# Replacements in a nanobody against an NAD(P)-dependent oxidoreductase

The target is an NAD(P)-dependent oxidoreductase from Pseudomonadota: MVNQLCIAGIVQGLAEGMALAKAADLNIPAVMETIAEAAAGSWQMSNRWKTMAAGEYEFGFAVDWMRKDLGIALREVSRLGGTAPLAALVDQFYADVQHEGGGQWDTSSLLTRLQR

The starting nanobody, numbered sequentially along the chain, is: QVQLQESGGGLVMTGGSLRLSCAVSGRSVSSLNTAWFRQAPGKEREFVSGMLVRFGSSYSADSVKDRFTISRDKTKNTVYLQMNSLKPEDTAVYYCAARDDDPDLRIDRPEDLAYWGQGTQVTVSS

Co-folded model of the target and the binder:
């Protein structure tokens, strides 16, 4: 549960950062390689930025499974009297990915929502 | 070197229960992602339920969720599939499968699994 709450925020932040870099026509490899070794770095950044840049998502941890896990985590947070508003929002973003037919895509597919 | 051997299949009435076992040798069951697949006559092998090594997380196909539960026993080095509320459409050969943990690969894709058992027949009669 805790791991998936953290991942939801990490991957959404990564997706938004990459969407900005793409919209600004930045050198994606240079940006990602620099940031990955700094405070914004994460396992998800280091291991997913290349596939995200290439639009490749048919691997990894399915969006369908991530939504199951987030659902469990959100119910437990509520049962304990807490809130997880970012995770709740990102869970809805994964619902958008499922609507596009991406239920079997890796969790990094959040970027697909941001590309127009 | 990893070997998987299923047991526990058989004939059971609709609404009945059955527990399948998969004995794992050559590696600890705790170090492998494990999954159950099934194949009905004339159909492709389909994912039933799987367990990831970290924290015992499990995932099941929609057709069997709430009825089937995957579990493991480290002492016996065995993976189980508890099958409740069985239906005739659950009739199939059930296979145990496993692979080393790899964040890029899926336990619900047959081509991503490295080790397979021989299968055990489950028949659900009306």
């Amino acid at each position: 549960m805790v791991n998936q709450l953290c991942i939801a925020g990490i991957v959404q932040g990564l997706a938004e950062g990459m969407a900005l870099a793409k919209a600004a026509d930045l050198n994606i490899p240079a940006v990602m390689e620099t940031i990955a070794e700094a405070a914004a770095g994460s396992w998800q950044m280091s291991n997913r930025w290349k596939t995200m840049a290439a639009g490749e998502y048919e691997f990894g941890f399915a969006v369908d499974w991530m939504r199951k896990d987030l659902g469990i985590a959100l119910r437990e947070v509520s049962r304990l009297g807490g809130t997880a508003p970012l995770a709740a929002l990102v869970d809805q973003f994964y619902a958008d990915v499922q609507h596009e037919g991406g239920g079997q895509w890796d969790t990094s597919s959040l970027l697909t929502r941001l590309q127009r | 070197q990893v070997q998987l051997q299923e047991s526990g299949g058989g004939l059971v009435m609709t609404g009945g229960s059955l527990r399948l076992s998969c004995a794992v040798s050559g590696r600890s069951v705790s170090s492998l992602n494990t999954a159950w697949f099934r194949q009905a006559p004339g159909k492709e092998r389909e994912f039933v339920s799987g367990m990831l090594v970290r924290f015992g997380s499990s995932y099941s196909a929609d057709s069997v969720k709430d009825r089937f539960t995957i579990s493991r026993d480290k002492t016996k080095n065995t993976v189980y599939l508890q099958m409740n509320s069985l239906k005739p459409e659950d009739t199939a050969v059930y296979y145990c499968a496993a692979r080393d943990d790899d964040p890029d690969l899926r336990i619900d894709r047959p081509e991503d699994l490295a080790y397979w058992g021989q299968g055990t027949q489950v028949t659900v009669s009306s």

Every structure and every change in binding described here comes from calculation, not from experiment.

1. The first step makes three replacements in the binder: S30D, F55Y and D104T. S30 and F55 have no stable partner, while D104, in CDR3, forms a salt bridge with target R48 and a backbone hydrogen bond with target G60. The combination is predicted to be advantageous and becomes the parent sequence. Y55, in CDR2, lies against target I7 and F61 and hydrogen bonds to Q44 and, through its backbone, Q4. Binder L52, R54 and S57 also gain contacts, whereas T104 only grazes target F59. A better seated CDR2 may outweigh the lost salt bridge, though no replacement is tested alone.

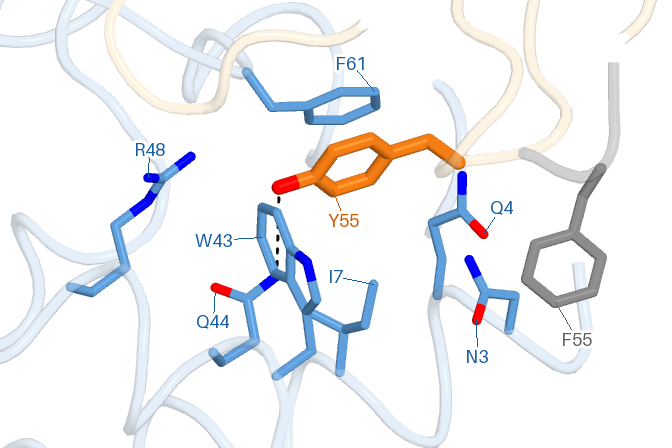
F55Y near target Q4, I7, Q44 and F61, with the old side chain gray, the new one orange and target residues blue. In every panel, a dashed line is a polar contact in that particular model; a bond that most other predictions lack is treated as absent in the text.

2. L52T and Y59E both alter CDR2. L52 rests on target F61 and W65, and Y59 touches those rings and K68 while hydrogen bonding to D69. The predicted loss is large, and the binder cannot be placed reliably. Polar side chains probably cover the aromatic surface poorly, and glutamate may be repelled by target D69.

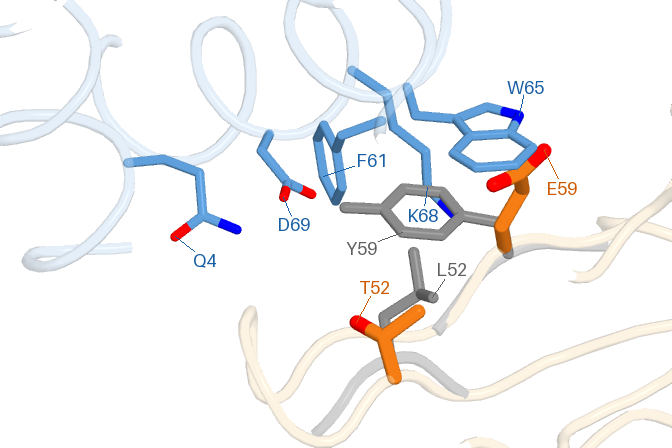
Y59E and L52T overlaid on the parent pose, beside target F61, W65, K68 and D69.

3. In CDR3, T104N and L105G replace a threonine that brushes target F59 and a leucine whose backbone pairs with target G60. This variant scores below the parent sequence. N104 takes over the G60 bond and contacts target R48 and F59, but binder I107 and R109 let go of target W65 and E58. Glycine may loosen the loop beyond it.

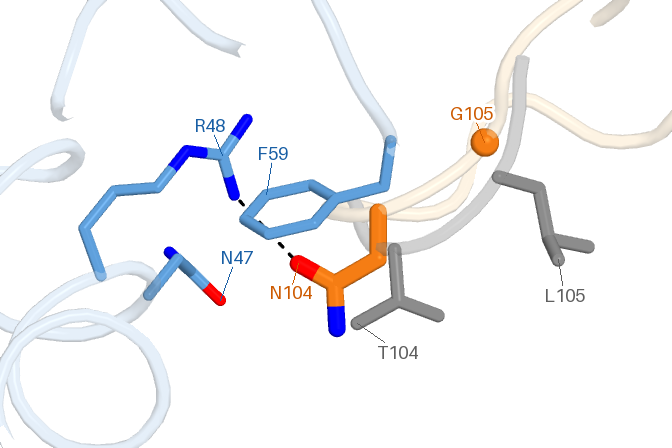
T104N and L105G with target N47, R48 and F59.

4. R54I and P103G change two residues that lean on target W43; the proline also meets target N47 and bonds to R48 through its backbone. The calculation strongly disfavors the pair and finds no dependable complex. Disturbing both W43 contacts while making CDR3 more flexible is a plausible cause.

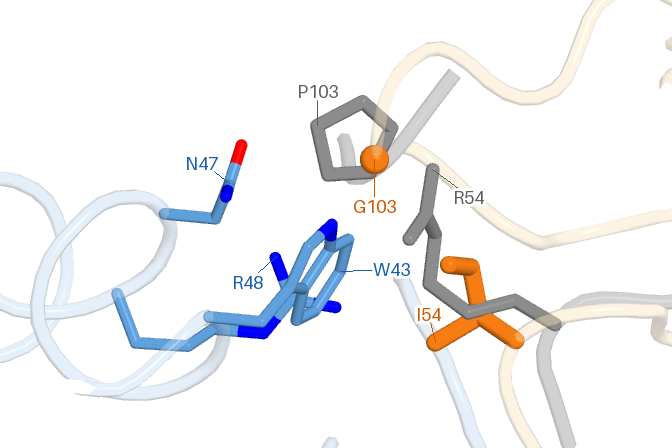
P103G and R54I with target W43, N47 and R48.

5. Next come Y59V, T104W and R109Y. Y59 covers the target patch around W65, T104 skims target F59, and R109 hydrogen bonds to the backbone of target E58. The variant is predicted to bind much worse, and its placement is uncertain. Valine may be too short for the patch, or tryptophan too bulky for its site.

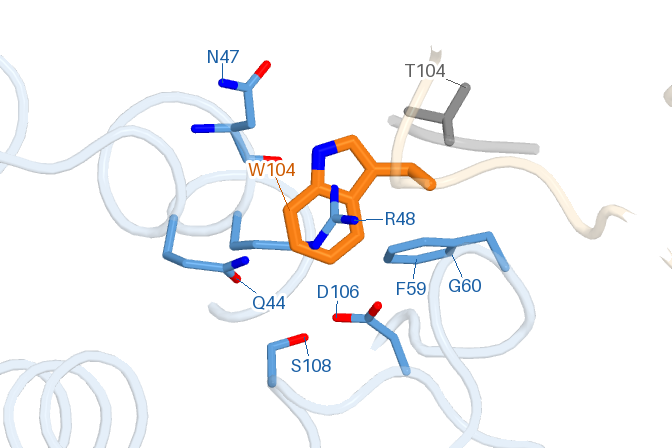
T104W overlaid on the parent pose, near target N47, R48, F59 and G60.

6. Y55A, I107T and R109L replace the ring lying on target I7 and F61, an isoleucine against target W65, and the arginine bonded to target E58. A large predicted loss follows, with no trustworthy pose. Each change could weaken a different contact, so their effects cannot be separated.

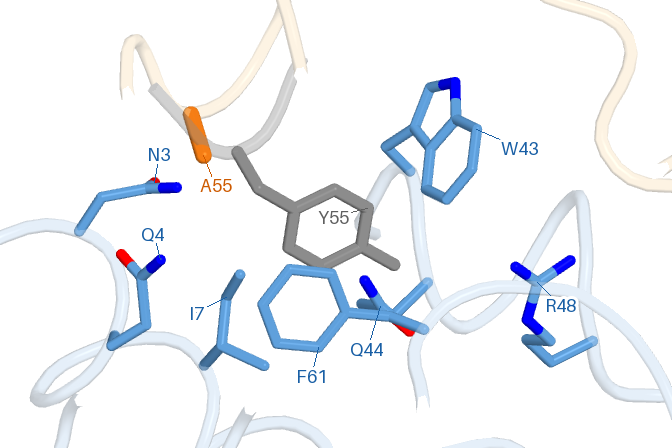
Y55A overlaid on the parent pose, among target Q4, I7, Q44 and F61.

7. This step combines R54Y, L105K and R106M. R54 touches target W43, L105 pairs with target G60, and R106 lies along target F59 and G60 while hydrogen bonding to target Q104. The result scores far below the parent sequence and has no well-defined binding mode. Methionine cannot reproduce arginine's hydrogen bonds, which may be part of the reason.

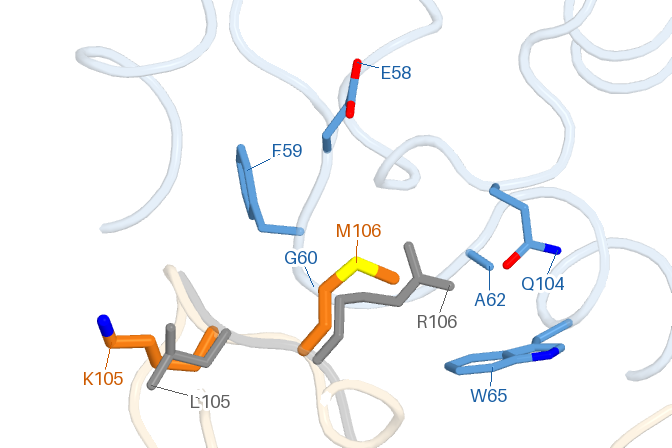
R106M and L105K with target F59, G60, W65 and Q104.

8. G56I in CDR2 and R99M in CDR3 change residues with no persistent target contact. The calculation favors the pair, and both are carried forward. I56 now reaches target N3, while M99 still has no stable partner. Binder Y55 gains a hydrogen bond to target R48 and binder R106 reaches target W65, although S57 loses its bond to target Q4. The added packing may help, but an indirect effect of M99 is also possible.

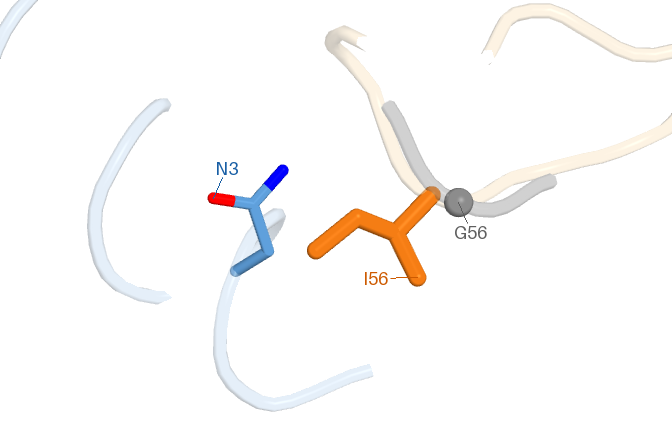
G56I beside target N3.

9. S28T alters a CDR1 residue without a lasting contact, and L105A shortens the residue whose backbone bonds to target G60. These replacements are predicted to be tolerated, with essentially no change, so the parent sequence stays. A105 keeps the bond, suggesting that the main chain matters more here than the leucine side chain.

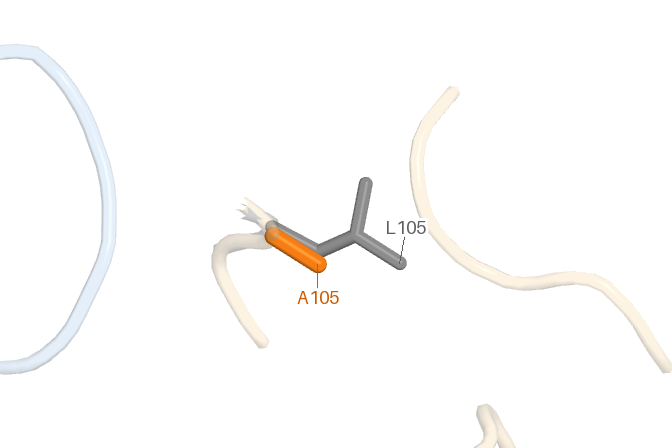
L105A, with no target residue near enough to be drawn.

10. L52G, Y55W and S57D change three CDR2 residues that all touch target F61. L52 also meets target W65, Y55 bonds to target Q44 and R48, and S57 now bonds to target D69. The set is predicted to be very damaging, leaving no credible pose. Lost leucine packing, an oversized ring and a carboxylate facing D69 could each contribute.

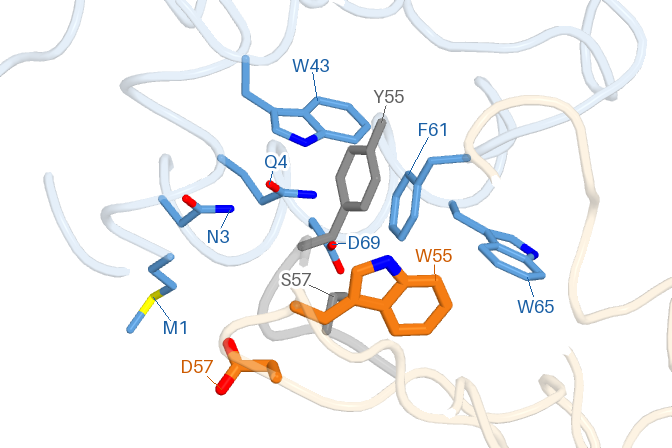
Y55W and S57D with target Q4, W43, F61, W65 and D69.

11. Y55I and P103A replace the tyrosine against target I7 and F61 and the proline against target W43 and N47. The variant is predicted to bind worse. A103 retains the proline's contacts, but I55 loses target I7 and the hydrogen bonds to Q44 and R48, and binder S57 leaves target F61. That points to position 55, where isoleucine lacks tyrosine's reach and hydroxyl.

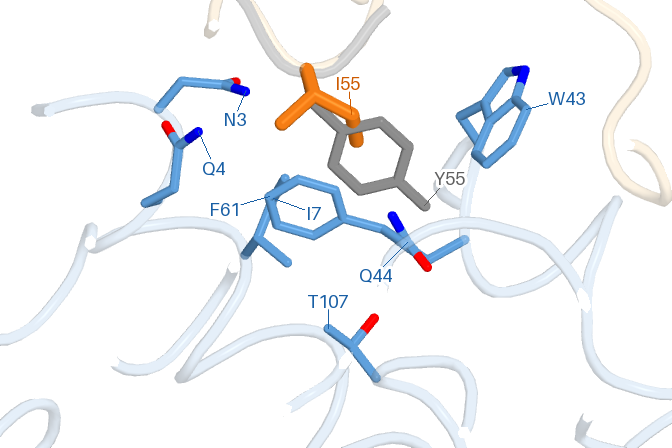
Y55I with target N3, Q4, I7, Q44 and F61.

12. R54F, Y55F and L105A alter the arginine on target W43, the tyrosine bonded to target Q44 and R48, and the leucine paired with target G60. Together they give a large predicted loss. F55 stays packed but lacks the hydroxyl's bonds, F54 leaves W43 and only brushes target N3, and A105 scarcely reaches G60, although T104 settles on target F59. Since L105A is tolerated in step 9, the CDR2 changes are the likelier cause.

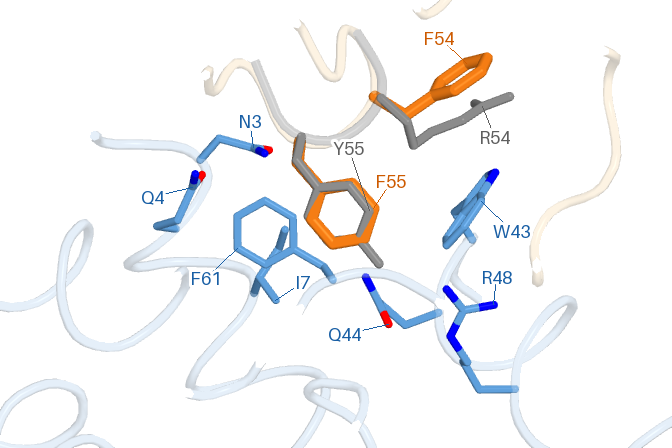
Y55F and R54F with target N3, I7, W43, Q44, R48 and F61.

13. Y55F appears here with I56V and R106K. Y55 has its bonds to target Q44 and R48, I56 touches target N3, and R106 spans target F59, G60, W65 and Q104. The calculation strongly disfavors the set. V56 keeps its contact, but F55 again lacks the side-chain hydrogen bonds, and K106 loses target G60, W65 and the Q104 backbone. The hydroxyl, the guanidinium group or both seem to matter.

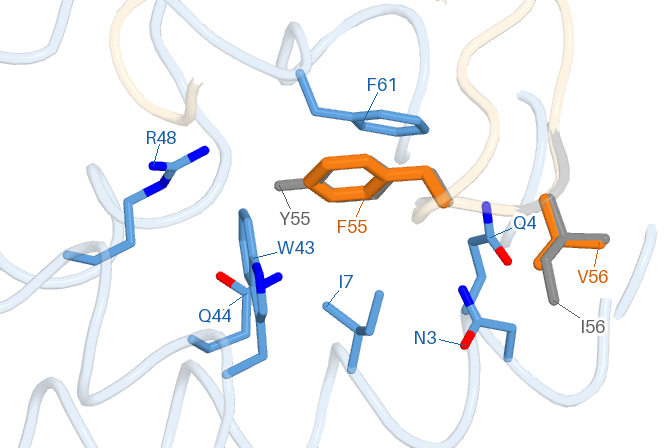
Y55F and I56V with target N3, Q4, I7, Q44 and F61.

14. Y59Q and D108I replace residues whose only partner in the present parent sequence is target W65. The variant scores far lower and cannot be positioned with confidence. Glutamine may be too polar to cover the indole, and isoleucine may disturb CDR3, but there are no reliable contacts to check either idea.

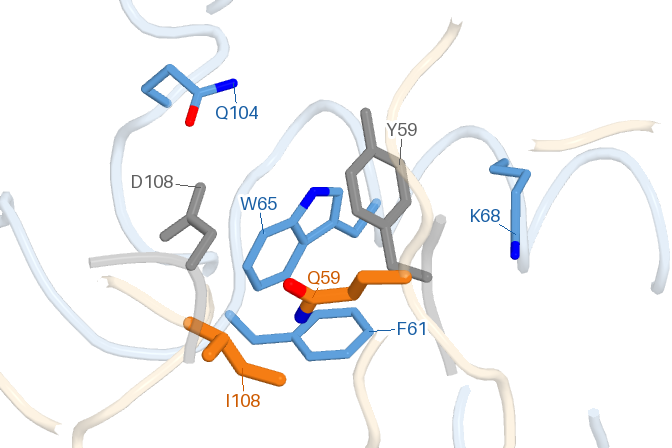
Y59Q and D108I overlaid on the parent pose, near target F61, W65, K68 and Q104.

15. P103T, D108G and R109P all fall in CDR3, where P103 meets target W43, N47 and R48, D108 rests on target W65, and R109 bonds to target E58. Predicted binding is much worse, with no convincing complex. Moving a proline and adding a glycine probably changes the shape of the loop.

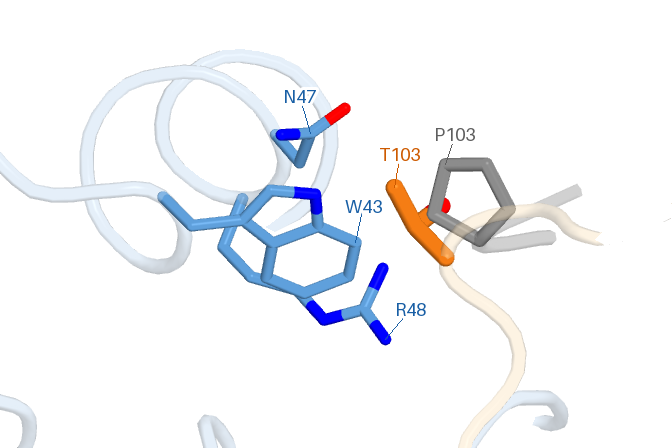
P103T overlaid on the parent pose, beside target W43, N47 and R48.

16. N33D changes a CDR1 residue with no stable partner, and Y59M replaces the ring on target W65. This is a predicted gain, and the variant becomes the parent sequence. M59 keeps the W65 contact, binder L52 loses it, and D33 has no lasting target contact. The contacts do not explain the gain, though a flexible, nonpolar methionine may fit the indole well.

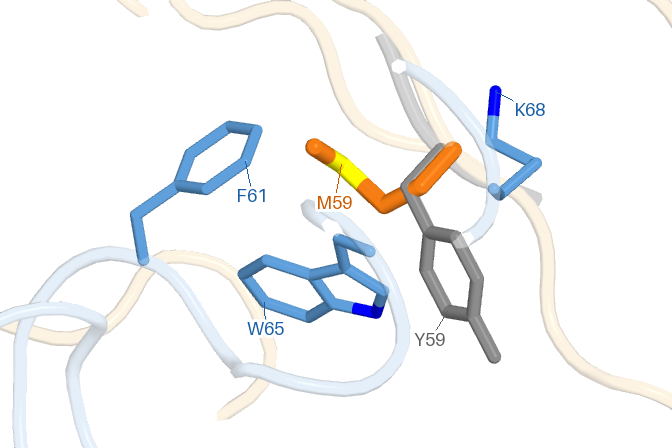
Y59M with target F61, W65 and K68.

17. S57P, S58R and P103I come next. S57 touches target F61 and bonds to D69, the S58 backbone bonds to target K68, and P103 sits on target W43 and N47. The trio is predicted to be highly damaging, and no reliable pose emerges. Proline removes the serine hydroxyl and may distort CDR2, while arginine would bring positive charge near target K68.

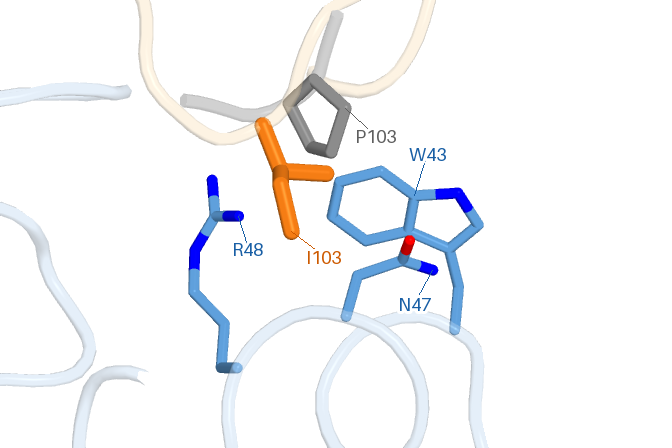
P103I with target W43, N47 and R48.

18. Y55L and P103E replace the tyrosine contacting target I7, Q44 and F61 and the proline on target W43 and N47. The pair scores below the parent sequence. Both positions keep their backbone hydrogen bonds, but L55 loses target I7 and Q44, and E103 loses target W43. Poorer side-chain fit at either site could account for it.

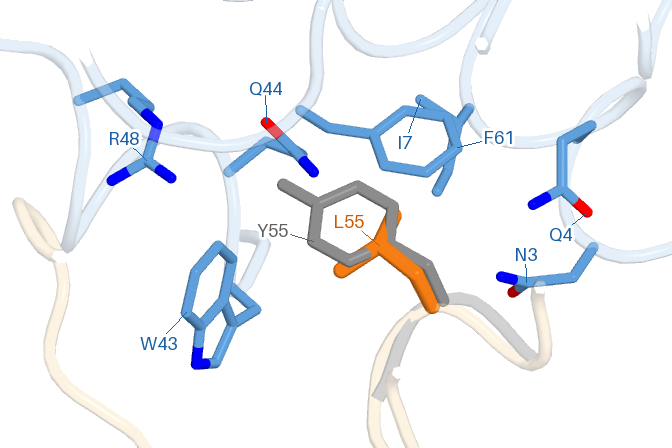
Y55L with target N3, Q4, I7, Q44 and F61.

The best design is that of step 16, which carries S30D, N33D, F55Y, G56I, Y59M, R99M and D104T and is predicted to bind far better than the start, with a confidently modelled interface: QVQLQESGGGLVMTGGSLRLSCAVSGRSVDSLDTAWFRQAPGKEREFVSGMLVRYISSMSADSVKDRFTISRDKTKNTVYLQMNSLKPEDTAVYYCAAMDDDPTLRIDRPEDLAYWGQGTQVTVSS

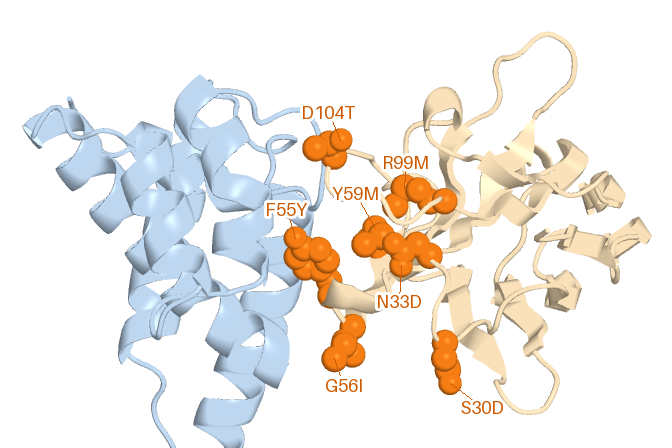
The final complex, with the target pale blue, the binder pale orange and the side chains that differ from the start as orange spheres.

The predictions favor a binder that covers target W43, F59, F61 and W65 with CDR2 and CDR3 and hydrogen bonds around those rings. In CDR2 they favor tyrosine at 55, which combines packing with a bond to target Q44, and nonpolar side chains such as L52, I56 and M59. Binder R54 supplies a long side chain against target W43, and S57 a small hydrogen bond donor for target D69. In CDR3 they favor P103 against target W43, arginine at 106 reaching target Q104, I107 and D108 on target W65, and R109 bonded to target E58. Binder position 105 accepts leucine or alanine, apparently because it acts through its backbone.

The calculation disfavors variants that lose the Y55 hydroxyl, put glutamate, glutamine or valine at binder position 59, or introduce glycine or proline into the contacting loops. Because every step changes several residues, each of these preferences is an inference from combined replacements.